# A nanobody against uroporphyrin-III methyltransferase, one side chain at a time

Our target was a protein from Bacteroidota annotated as uroporphyrin-III methyltransferase. The site on it brought together strands, nearby loops and helical surface, with a mixture of charged and hydrophobic side chains.

The target sequence: MSNITLKRIYDHKKPDDTYRILVDRVWPRGLKKSEIFLDEWNREVTPSVKIRKWFDHQESRFKEFTKLYTEELKQKEEELNRLRSIAKTKKVTLLYGAKDPQINHAVILRDVLTKLI

The starting nanobody: QVQLVESGGGLVQAGGSLRLSCAASGFTSHPKPMAWFRRAPGKEREFVAAITGYGGRTYYTDSVKGRFTISRDHAKNTVSLQMNSLRPEDTAVYYCARQEYFTGPDDEDDYDYWGQGTRVTVSA

A model of the two together, with the target as the first chain:
């Protein structure tokens, strides 16, 4: 079982005994910071604005988006390794805002973080 | 009421040492990211050192690496800055700061709570 899980932030606002990381570039619309328990807001590992706008949540673009985002993450190896180090000692929850639980960038980020185990 | 109070500042000769402490009150016992910033006369406030809540990872600005050590004492709910091999350019008011969640170590705009500062003067 992976030590990294994904949860939609709108449905999972409270502490859950995991290290909770928001991985959206922009703060989720309609949520006050006081309503959300986070351990970290990490914008460094999010997709660039360019590829996020091109993707526009379209399922038909997800394969190419995965390729583009994975390529961007190669430039973030130090930050990814810091996150992997946390995951060795505590369960990590990646929080995202997107509605689709399968077609979103957090799925890709988890796969990148965990495929090196 | 949430409050950060620095102590340990003073006058010291170059080459000497000081230990600053930051006492946090009104916060939960859950460790949060904490940092030291400093403002030298006529300059902007700059990052000195930080320690994360989980994992206790430390960060330092280049000019203090190897001379300053940030640490946390969970029993006393304090964060300290041990400053060794002090130089006149370390003269500043030193501020303790705290984040509600980690966003990165060194951007003062990311810190939610600030102490009043403690003055450190390093004479030649």
């Amino acid at each position: 079982m992976s030590n990294i899980t994904l949860k939609r932030i709108y449905d999972h606002k409270k502490p859950d005994d995991t290290y909770r990381i928001l991985v959206d570039r922009v703060w989720p619309r309609g949520l006050k910071k006081s309503e959300i328990f986070l351990d970290e807001w990490n914008r460094e590992v999010t997709p660039s604005v360019k590829i996020r706008k091109w993707f526009d949540h379209q399922e038909s673009r997800f394969k190419e988006f995965t390729k583009l985002y994975t390529e961007e993450l190669k430039q973030k190896e130090e930050e990814l390794n810091r996150l992997r180090s946390i995951a060795k000692t505590k369960k990590v929850t990646l929080l995202y805002g997107a509605k689709d639980p399968q077609i979103n960038h957090a799925v890709i980020l988890r796969d990148v973080l965990t495929k090196l185990i | 009421q949430v409050q950060l109070v620095e102590s340990g500042g003073g006058l010291v000769q170059a080459g000497g040492s000081l230990r600053l402490s930051c006492a946090a009150s009104g916060f939960t016992s859950h460790p949060k990211p904490m940092a030291w910033f400093r403002r030298a006369p006529g300059k902007e406030r700059e990052f000195v050192a930080a320690i994360t809540g989980y994992g206790g990872r430390t960060y330092y600005t280049d000019s203090v690496k190897g001379r300053f050590t940030i640490s946390r004492d969970h029993a006393k709910n304090t964060v300290s800055l041990q400053m060794n091999s002090l130089r006149p350019e370390d003269t500043a008011v030193y501020y303790c700061a705290r984040q509600e969640y980690f966003t990165g170590p060194d951007d003062e705009d990311d810190y939610d709570y600030w102490g009043q500062g403690t003055r450190v003067t390093v004479s030649a």

We will count residues sequentially along each chain, without an antibody numbering scheme. Every structure and outcome here was computed, so statements about binding describe predicted interface quality and have no experiment behind them. Each step made one substitution in the current lead, meaning the best design up to that point, and was judged against it.

## CDR2 and the surface around target Ile86

Let's begin with Y54L. In the starting design, the binder's Tyr54 lay against target Tyr19, Ile86 and Lys90, and hydrogen-bonded to both the side chain and the backbone of Thr89. Leucine was predicted to destabilize the complex severely. The variant could not be placed reliably on the target, so we can only infer that a shorter, branched side chain was a poor substitute for the ring.

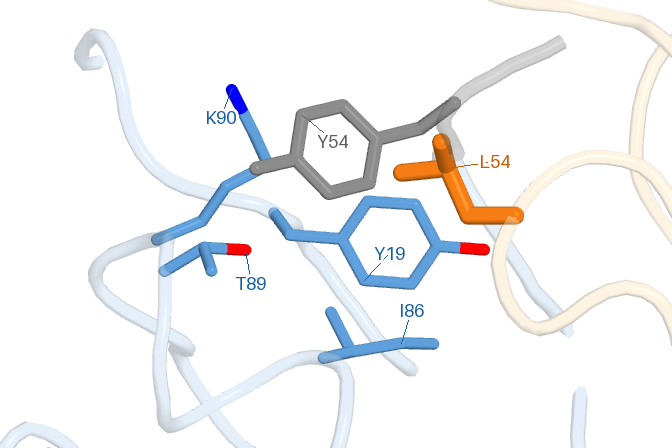
Y54L beside target Tyr19, Ile86, Thr89 and Lys90, with the old side chain in gray, the new one in orange and target residues in blue. These views use one predicted model apiece and draw its polar contacts as dashes; only those that persist from model to model count as bonds in the text.

The next step, Y54F, removed only the hydroxyl, the group through which that tyrosine bonded to target Thr89. Predicted binding was essentially unchanged, and the starting design remained the current lead. Phenylalanine still rested on target Tyr19, Ile86 and Lys90, but the hydrogen bonds were gone. That suggested the ring's packing mattered more than the bonds at its tip.

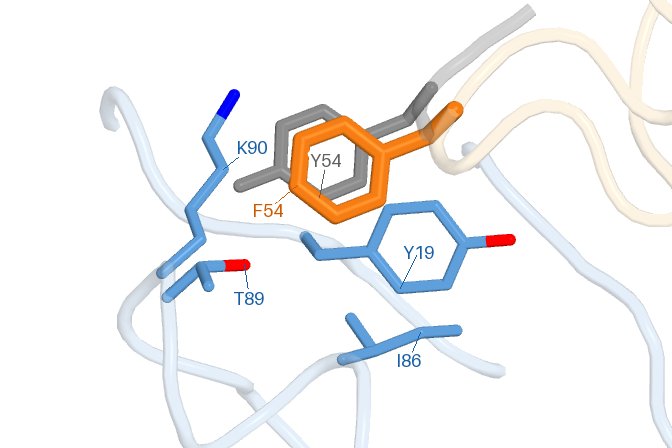
Y54F with target Tyr19, Ile86, Thr89 and Lys90.

Y54E then put a flexible acid where the ring had met those residues. It was predicted to impair binding, and tyrosine stayed. No dependable binding arrangement emerged. Any attraction to target Lys90 was presumably too little to repay the loss of aromatic surface.

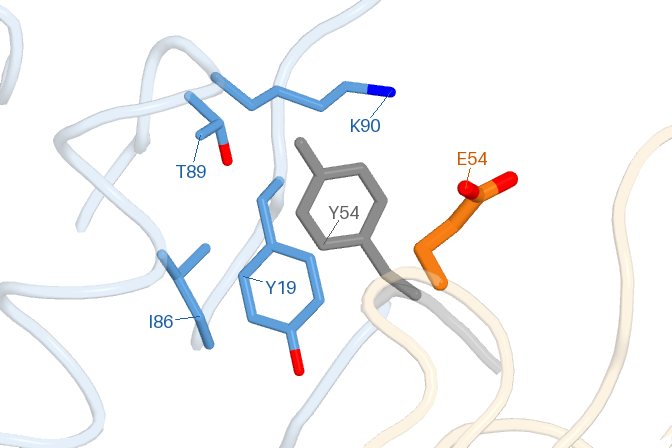
Y54E laid onto the earlier design's pose, with target Tyr19, Ile86, Thr89 and Lys90.

## CDR3, CDR1 and the region around target Asp39

In CDR3, the binder's Phe102 made backbone-to-backbone hydrogen bonds with target Asp39 and Trp41 and leaned on Glu40 and Arg82. F102H gave it a smaller, more polar ring. The predicted stability of the complex stayed about level, and the substitution was not adopted.

Histidine kept the backbone bonds and the Glu40 contact but let go of Arg82. Elsewhere, binder Thr52 and Tyr54 picked up contacts with target Arg82, and binder Arg57 formed a salt bridge with target Glu44. Meanwhile Tyr54 lost its bonds to target Thr89, and binder Tyr101 came away from target Trp41. These gains and losses may have roughly cancelled.

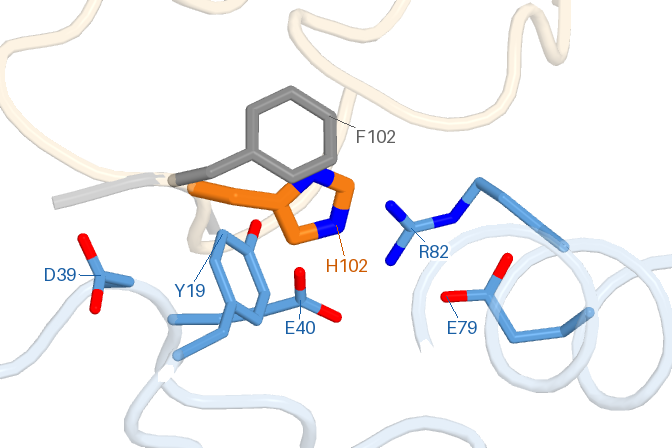
F102H among target Tyr19, Asp39, Glu40, Glu79 and Arg82.

Over in CDR1, H30R replaced a histidine that only grazed target Asp39. This substitution was predicted to improve binding, and the variant became the current lead. The new arginine formed a salt bridge with Asp39 and lay against target Phe37. Arginine is longer than histidine and far more reliably charged, which probably let it engage an acid that had been at the edge of reach.

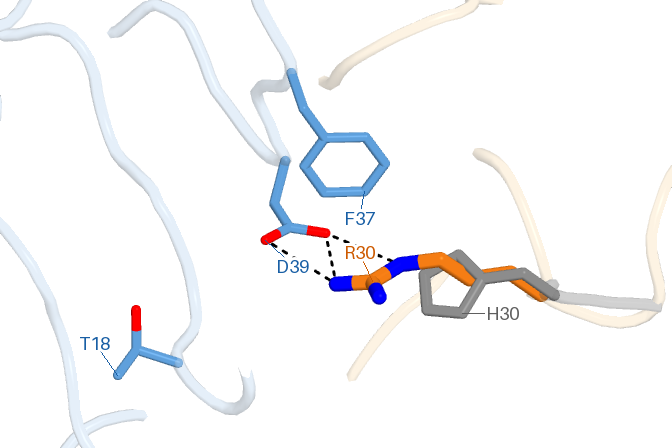
H30R near target Thr18, Phe37 and Asp39.

R30I exchanged that arginine, with its contacts to target Phe37 and Asp39, for a compact hydrophobic residue. The change was predicted to impair binding sharply, so Arg30 was kept. There was no trustworthy pose to inspect, but isoleucine cannot form a salt bridge, and hydrophobicity alone apparently did not serve here.

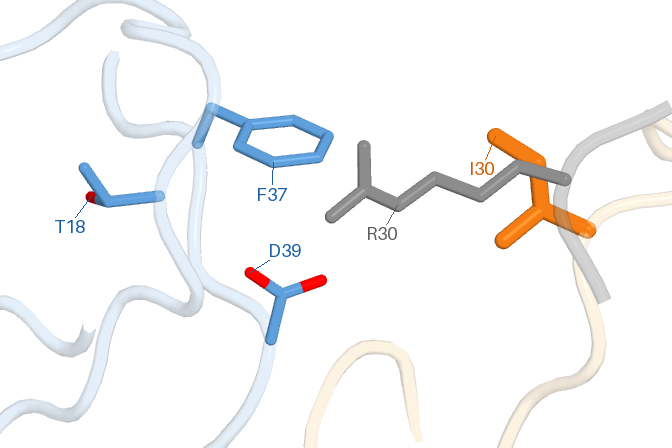
R30I with target Thr18, Phe37 and Asp39.

## The neighbours of target Arg82

Back in CDR2, the binder's Tyr59 made only glancing contact with target Arg82, and Y59E placed an opposite charge near that arginine. It was predicted to destabilize the complex greatly and was dropped. The variant had no reliable pose, and the tyrosine's slender contact did not explain so large an effect.

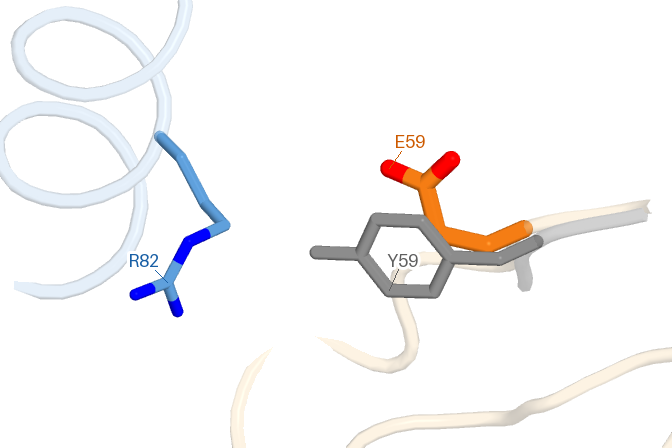
Y59E next to target Arg82.

F102K took the CDR3 ring that sat against target Glu40 and Arg82 and made it a long, positively charged chain. A severe impairment of binding was predicted, and phenylalanine stayed. The variant's placement was uncertain. Lysine might have suited Glu40, but it gave up the flat ring and may also have been repelled by Arg82.

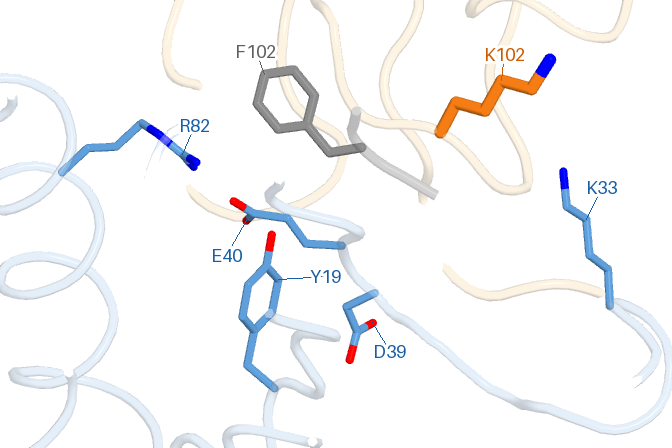
F102K laid onto the earlier design's pose, with target Tyr19, Lys33, Asp39, Glu40 and Arg82.

What about the opposite charge? F102D put aspartate in place of the same ring beside target Glu40 and Arg82. This too was predicted to destabilize the complex badly, leaving the current lead unchanged. With no convincing pose, one possible reading was that either charge would meet a like-charged neighbour here, and that neither could replace the ring's packing.

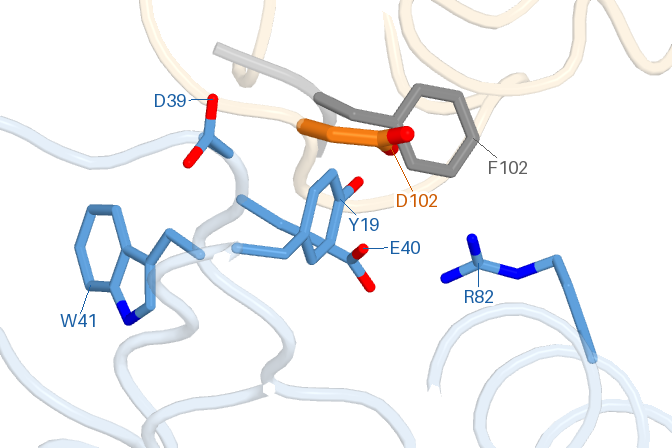
F102D among target Tyr19, Asp39, Glu40, Trp41 and Arg82.

F102N offered those same target neighbours a neutral amide, about the size of aspartate, instead of the ring. It was predicted to impair binding heavily, and Phe102 was again retained. The pose was once more unresolved, but the comparison was useful, because charge alone could not account for all these losses. Only histidine had held level, which pointed to a need for a flat aromatic side chain.

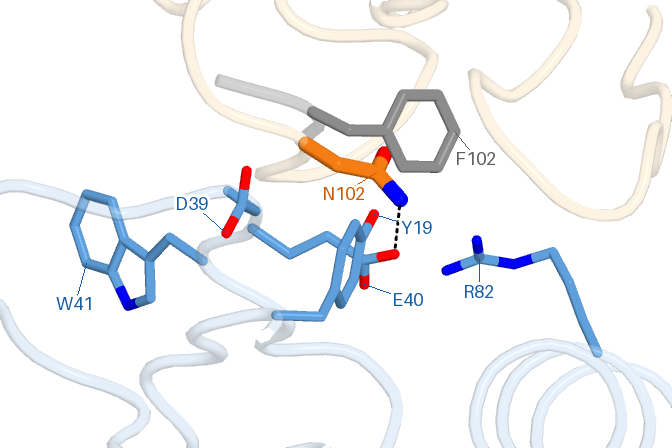
F102N among target Tyr19, Asp39, Glu40, Trp41 and Arg82.

## CDR3 along the strand at target Trp41

One residue earlier, the binder's Tyr101 rested on target Leu38, Asp39 and Trp41, and Y101F removed its hydroxyl. This was predicted to stabilize the complex, and Phe101 joined Arg30 in the current lead. The ring kept its old partners and added target Trp27, Lys33 and Glu40. Burying a hydroxyl without a hydrogen-bond partner is costly, so its removal plausibly let the ring settle more snugly among the tryptophans and their neighbours.

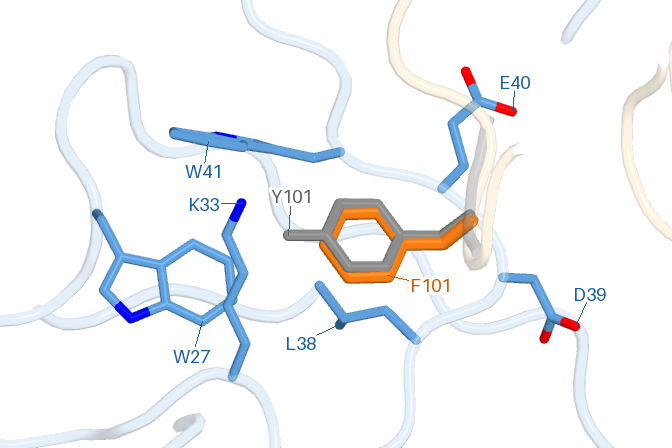
Y101F with target Trp27, Lys33, Leu38, Asp39, Glu40 and Trp41.

With Phe101 in place, F102H came up again, altering the ring that touched target Glu40 and Arg82. This time it was predicted to impair binding, and it was set aside.

As before, histidine held the backbone bonds and Glu40 but lost Arg82, and binder Thr52, Tyr54 and Arg57 gained the same new contacts. Tyr54 again lost its bond to the backbone of target Thr89. Now, however, binder Arg30 also lost its contact with target Phe37 and a hydrogen bond to the backbone of Thr18. The rearrangement may have cost more because the current lead had CDR1 contacts that the starting design lacked. So a neutral result in one background did not carry over to another.

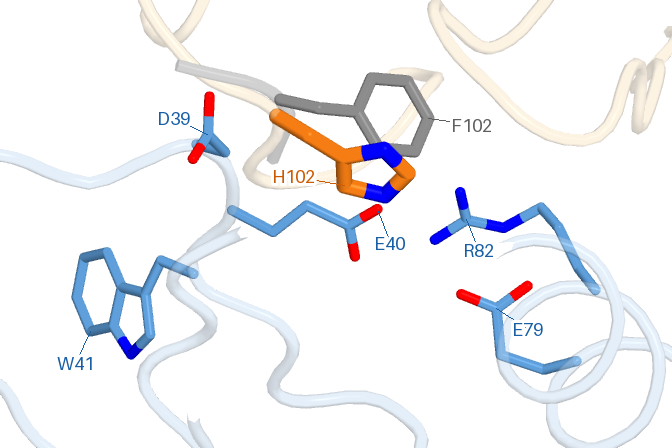
F102H in the Phe101 background, with target Asp39, Glu40, Trp41, Glu79 and Arg82.

F101N swapped in a small amide for the ring that lay among target Trp27, Lys33 and the stretch from Leu38 to Trp41. The prediction was a strongly destabilized complex, and Phe101 stayed. The variant could not be positioned with confidence. Asparagine was probably too small and too polar to cover that patch.

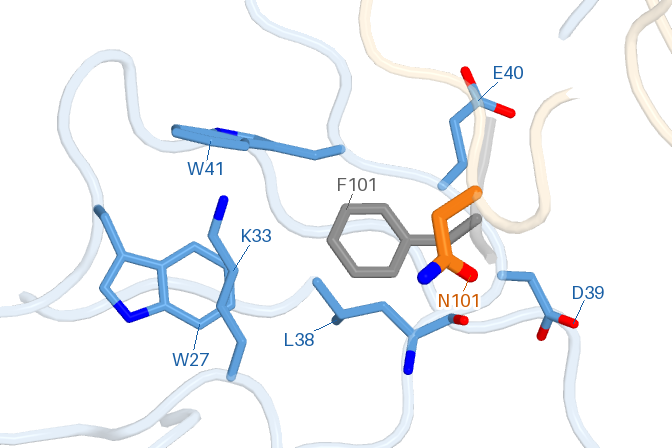
F101N with target Trp27, Lys33, Leu38, Asp39, Glu40 and Trp41.

## CDR2 along the target helix

The binder's Arg57 had mixed surroundings in the current lead: it formed a salt bridge with target Glu78 while lying against the like-charged Arg82. R57F made it neutral and aromatic. The substitution was predicted to improve binding and was carried forward. Phenylalanine gave up the salt bridge, kept the Arg82 contact and extended along the helix to Ser85 and Ile86. Broader packing and relief from charge repulsion likely outweighed the lost ion pair, though this step could not separate the two.

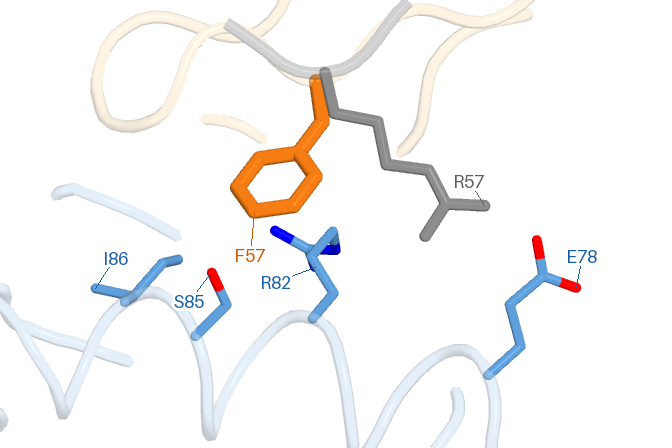
R57F beside target Glu78, Arg82, Ser85 and Ile86.

Y54D returned to the tyrosine that covered target Tyr19, Ile86 and Lys90 and bonded to Thr89. Aspartate was predicted to destabilize the complex and was not kept. It did form a salt bridge with Lys90 and still touched Tyr19, but it lost Ile86 and Thr89 and brought its charge close to target Asp39. The new ion pair seemingly could not pay for both a missing ring and an acidic neighbour.

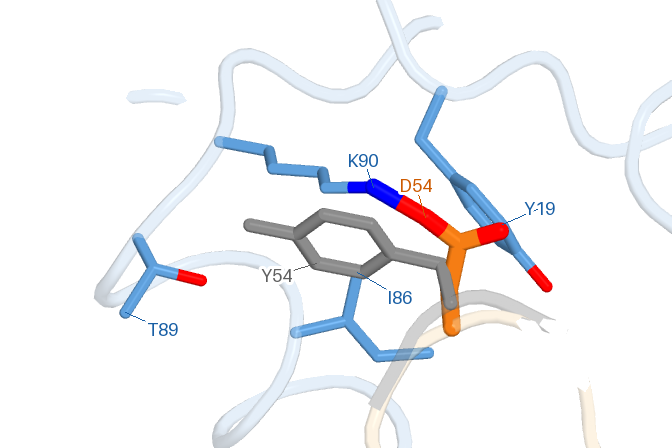
Y54D with target Tyr19, Ile86, Thr89 and Lys90.

Since the arrival of Phe57, the binder's Tyr59 had been hydrogen-bonded to target Arg82. Y59D replaced it with a short acid. Binding was predicted to be greatly impaired, and tyrosine remained. Aspartate made no lasting contact with the target and was probably too short to reach Arg82. Yet the longer glutamate had also fared badly, so loss of the ring, or an acid near target Glu78 and Glu79, may have mattered as well.

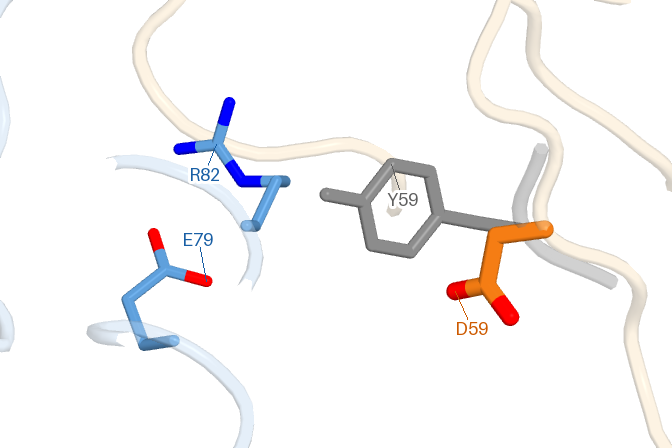
Y59D near target Glu79 and Arg82.

F57G stripped away the side chain that lay across target Arg82, Ser85 and Ile86. It was predicted to destabilize the complex, and the current lead stood. Glycine had no persistent contact with the target. Since it was just as uncharged as phenylalanine, the ring's packing appeared to contribute in its own right, although glycine may also have loosened the loop.

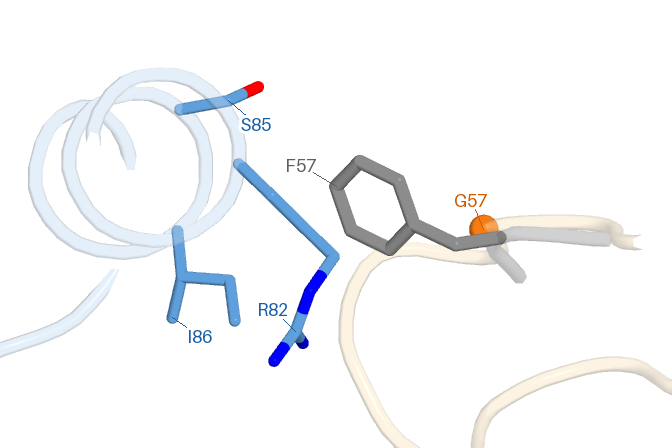
F57G beside target Arg82, Ser85 and Ile86.

## The interface as a whole

The best design carried H30R/R57F/Y101F. Together, these substitutions were predicted to improve binding greatly over the start, and the interface was modelled with confidence.

Its sequence: QVQLVESGGGLVQAGGSLRLSCAASGFTSRPKPMAWFRRAPGKEREFVAAITGYGGFTYYTDSVKGRFTISRDHAKNTVSLQMNSLRPEDTAVYYCARQEFFTGPDDEDDYDYWGQGTRVTVSA

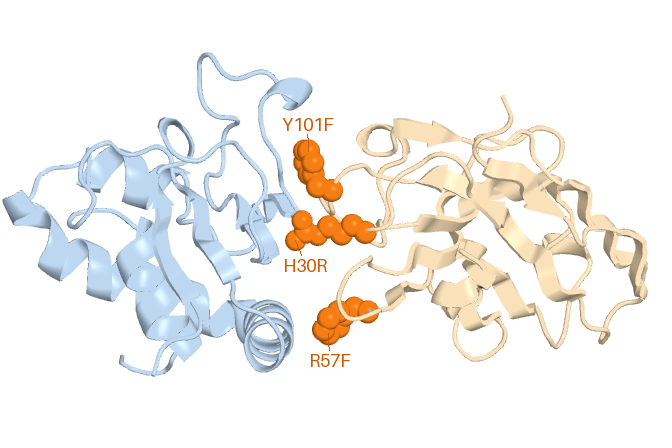
The whole final complex, with the target in pale blue, the binder in pale orange and the side chains of H30R/R57F/Y101F as orange spheres.

So what did this target want from a binder? The predictions favored aromatic packing supported by a few well-placed polar contacts. In CDR3, that meant phenylalanine at 101 against target Trp27 and Trp41, and phenylalanine at 102 beside Glu40 and Arg82, with its backbone bonded to Asp39 and Trp41. In CDR2, it meant tyrosine or phenylalanine at 54, phenylalanine at 57 along the helix, and tyrosine at 59 within reach of target Arg82.

Charge was favored at binder position 30, where arginine paired with target Asp39. Binder Asp112 also formed a salt bridge with target Lys33 in the final model, though no step tested it.

The predictions argued against acids at binder positions 54, 59 and 102, lysine at 102, and small amides at 101 or 102, while histidine at 102 was neutral at best. They also preferred a ring to either arginine or glycine at 57. Nor was hydrophobicity enough by itself: leucine could not stand in for the ring at 54, and isoleucine could not stand in for the long, positively charged side chain at 30.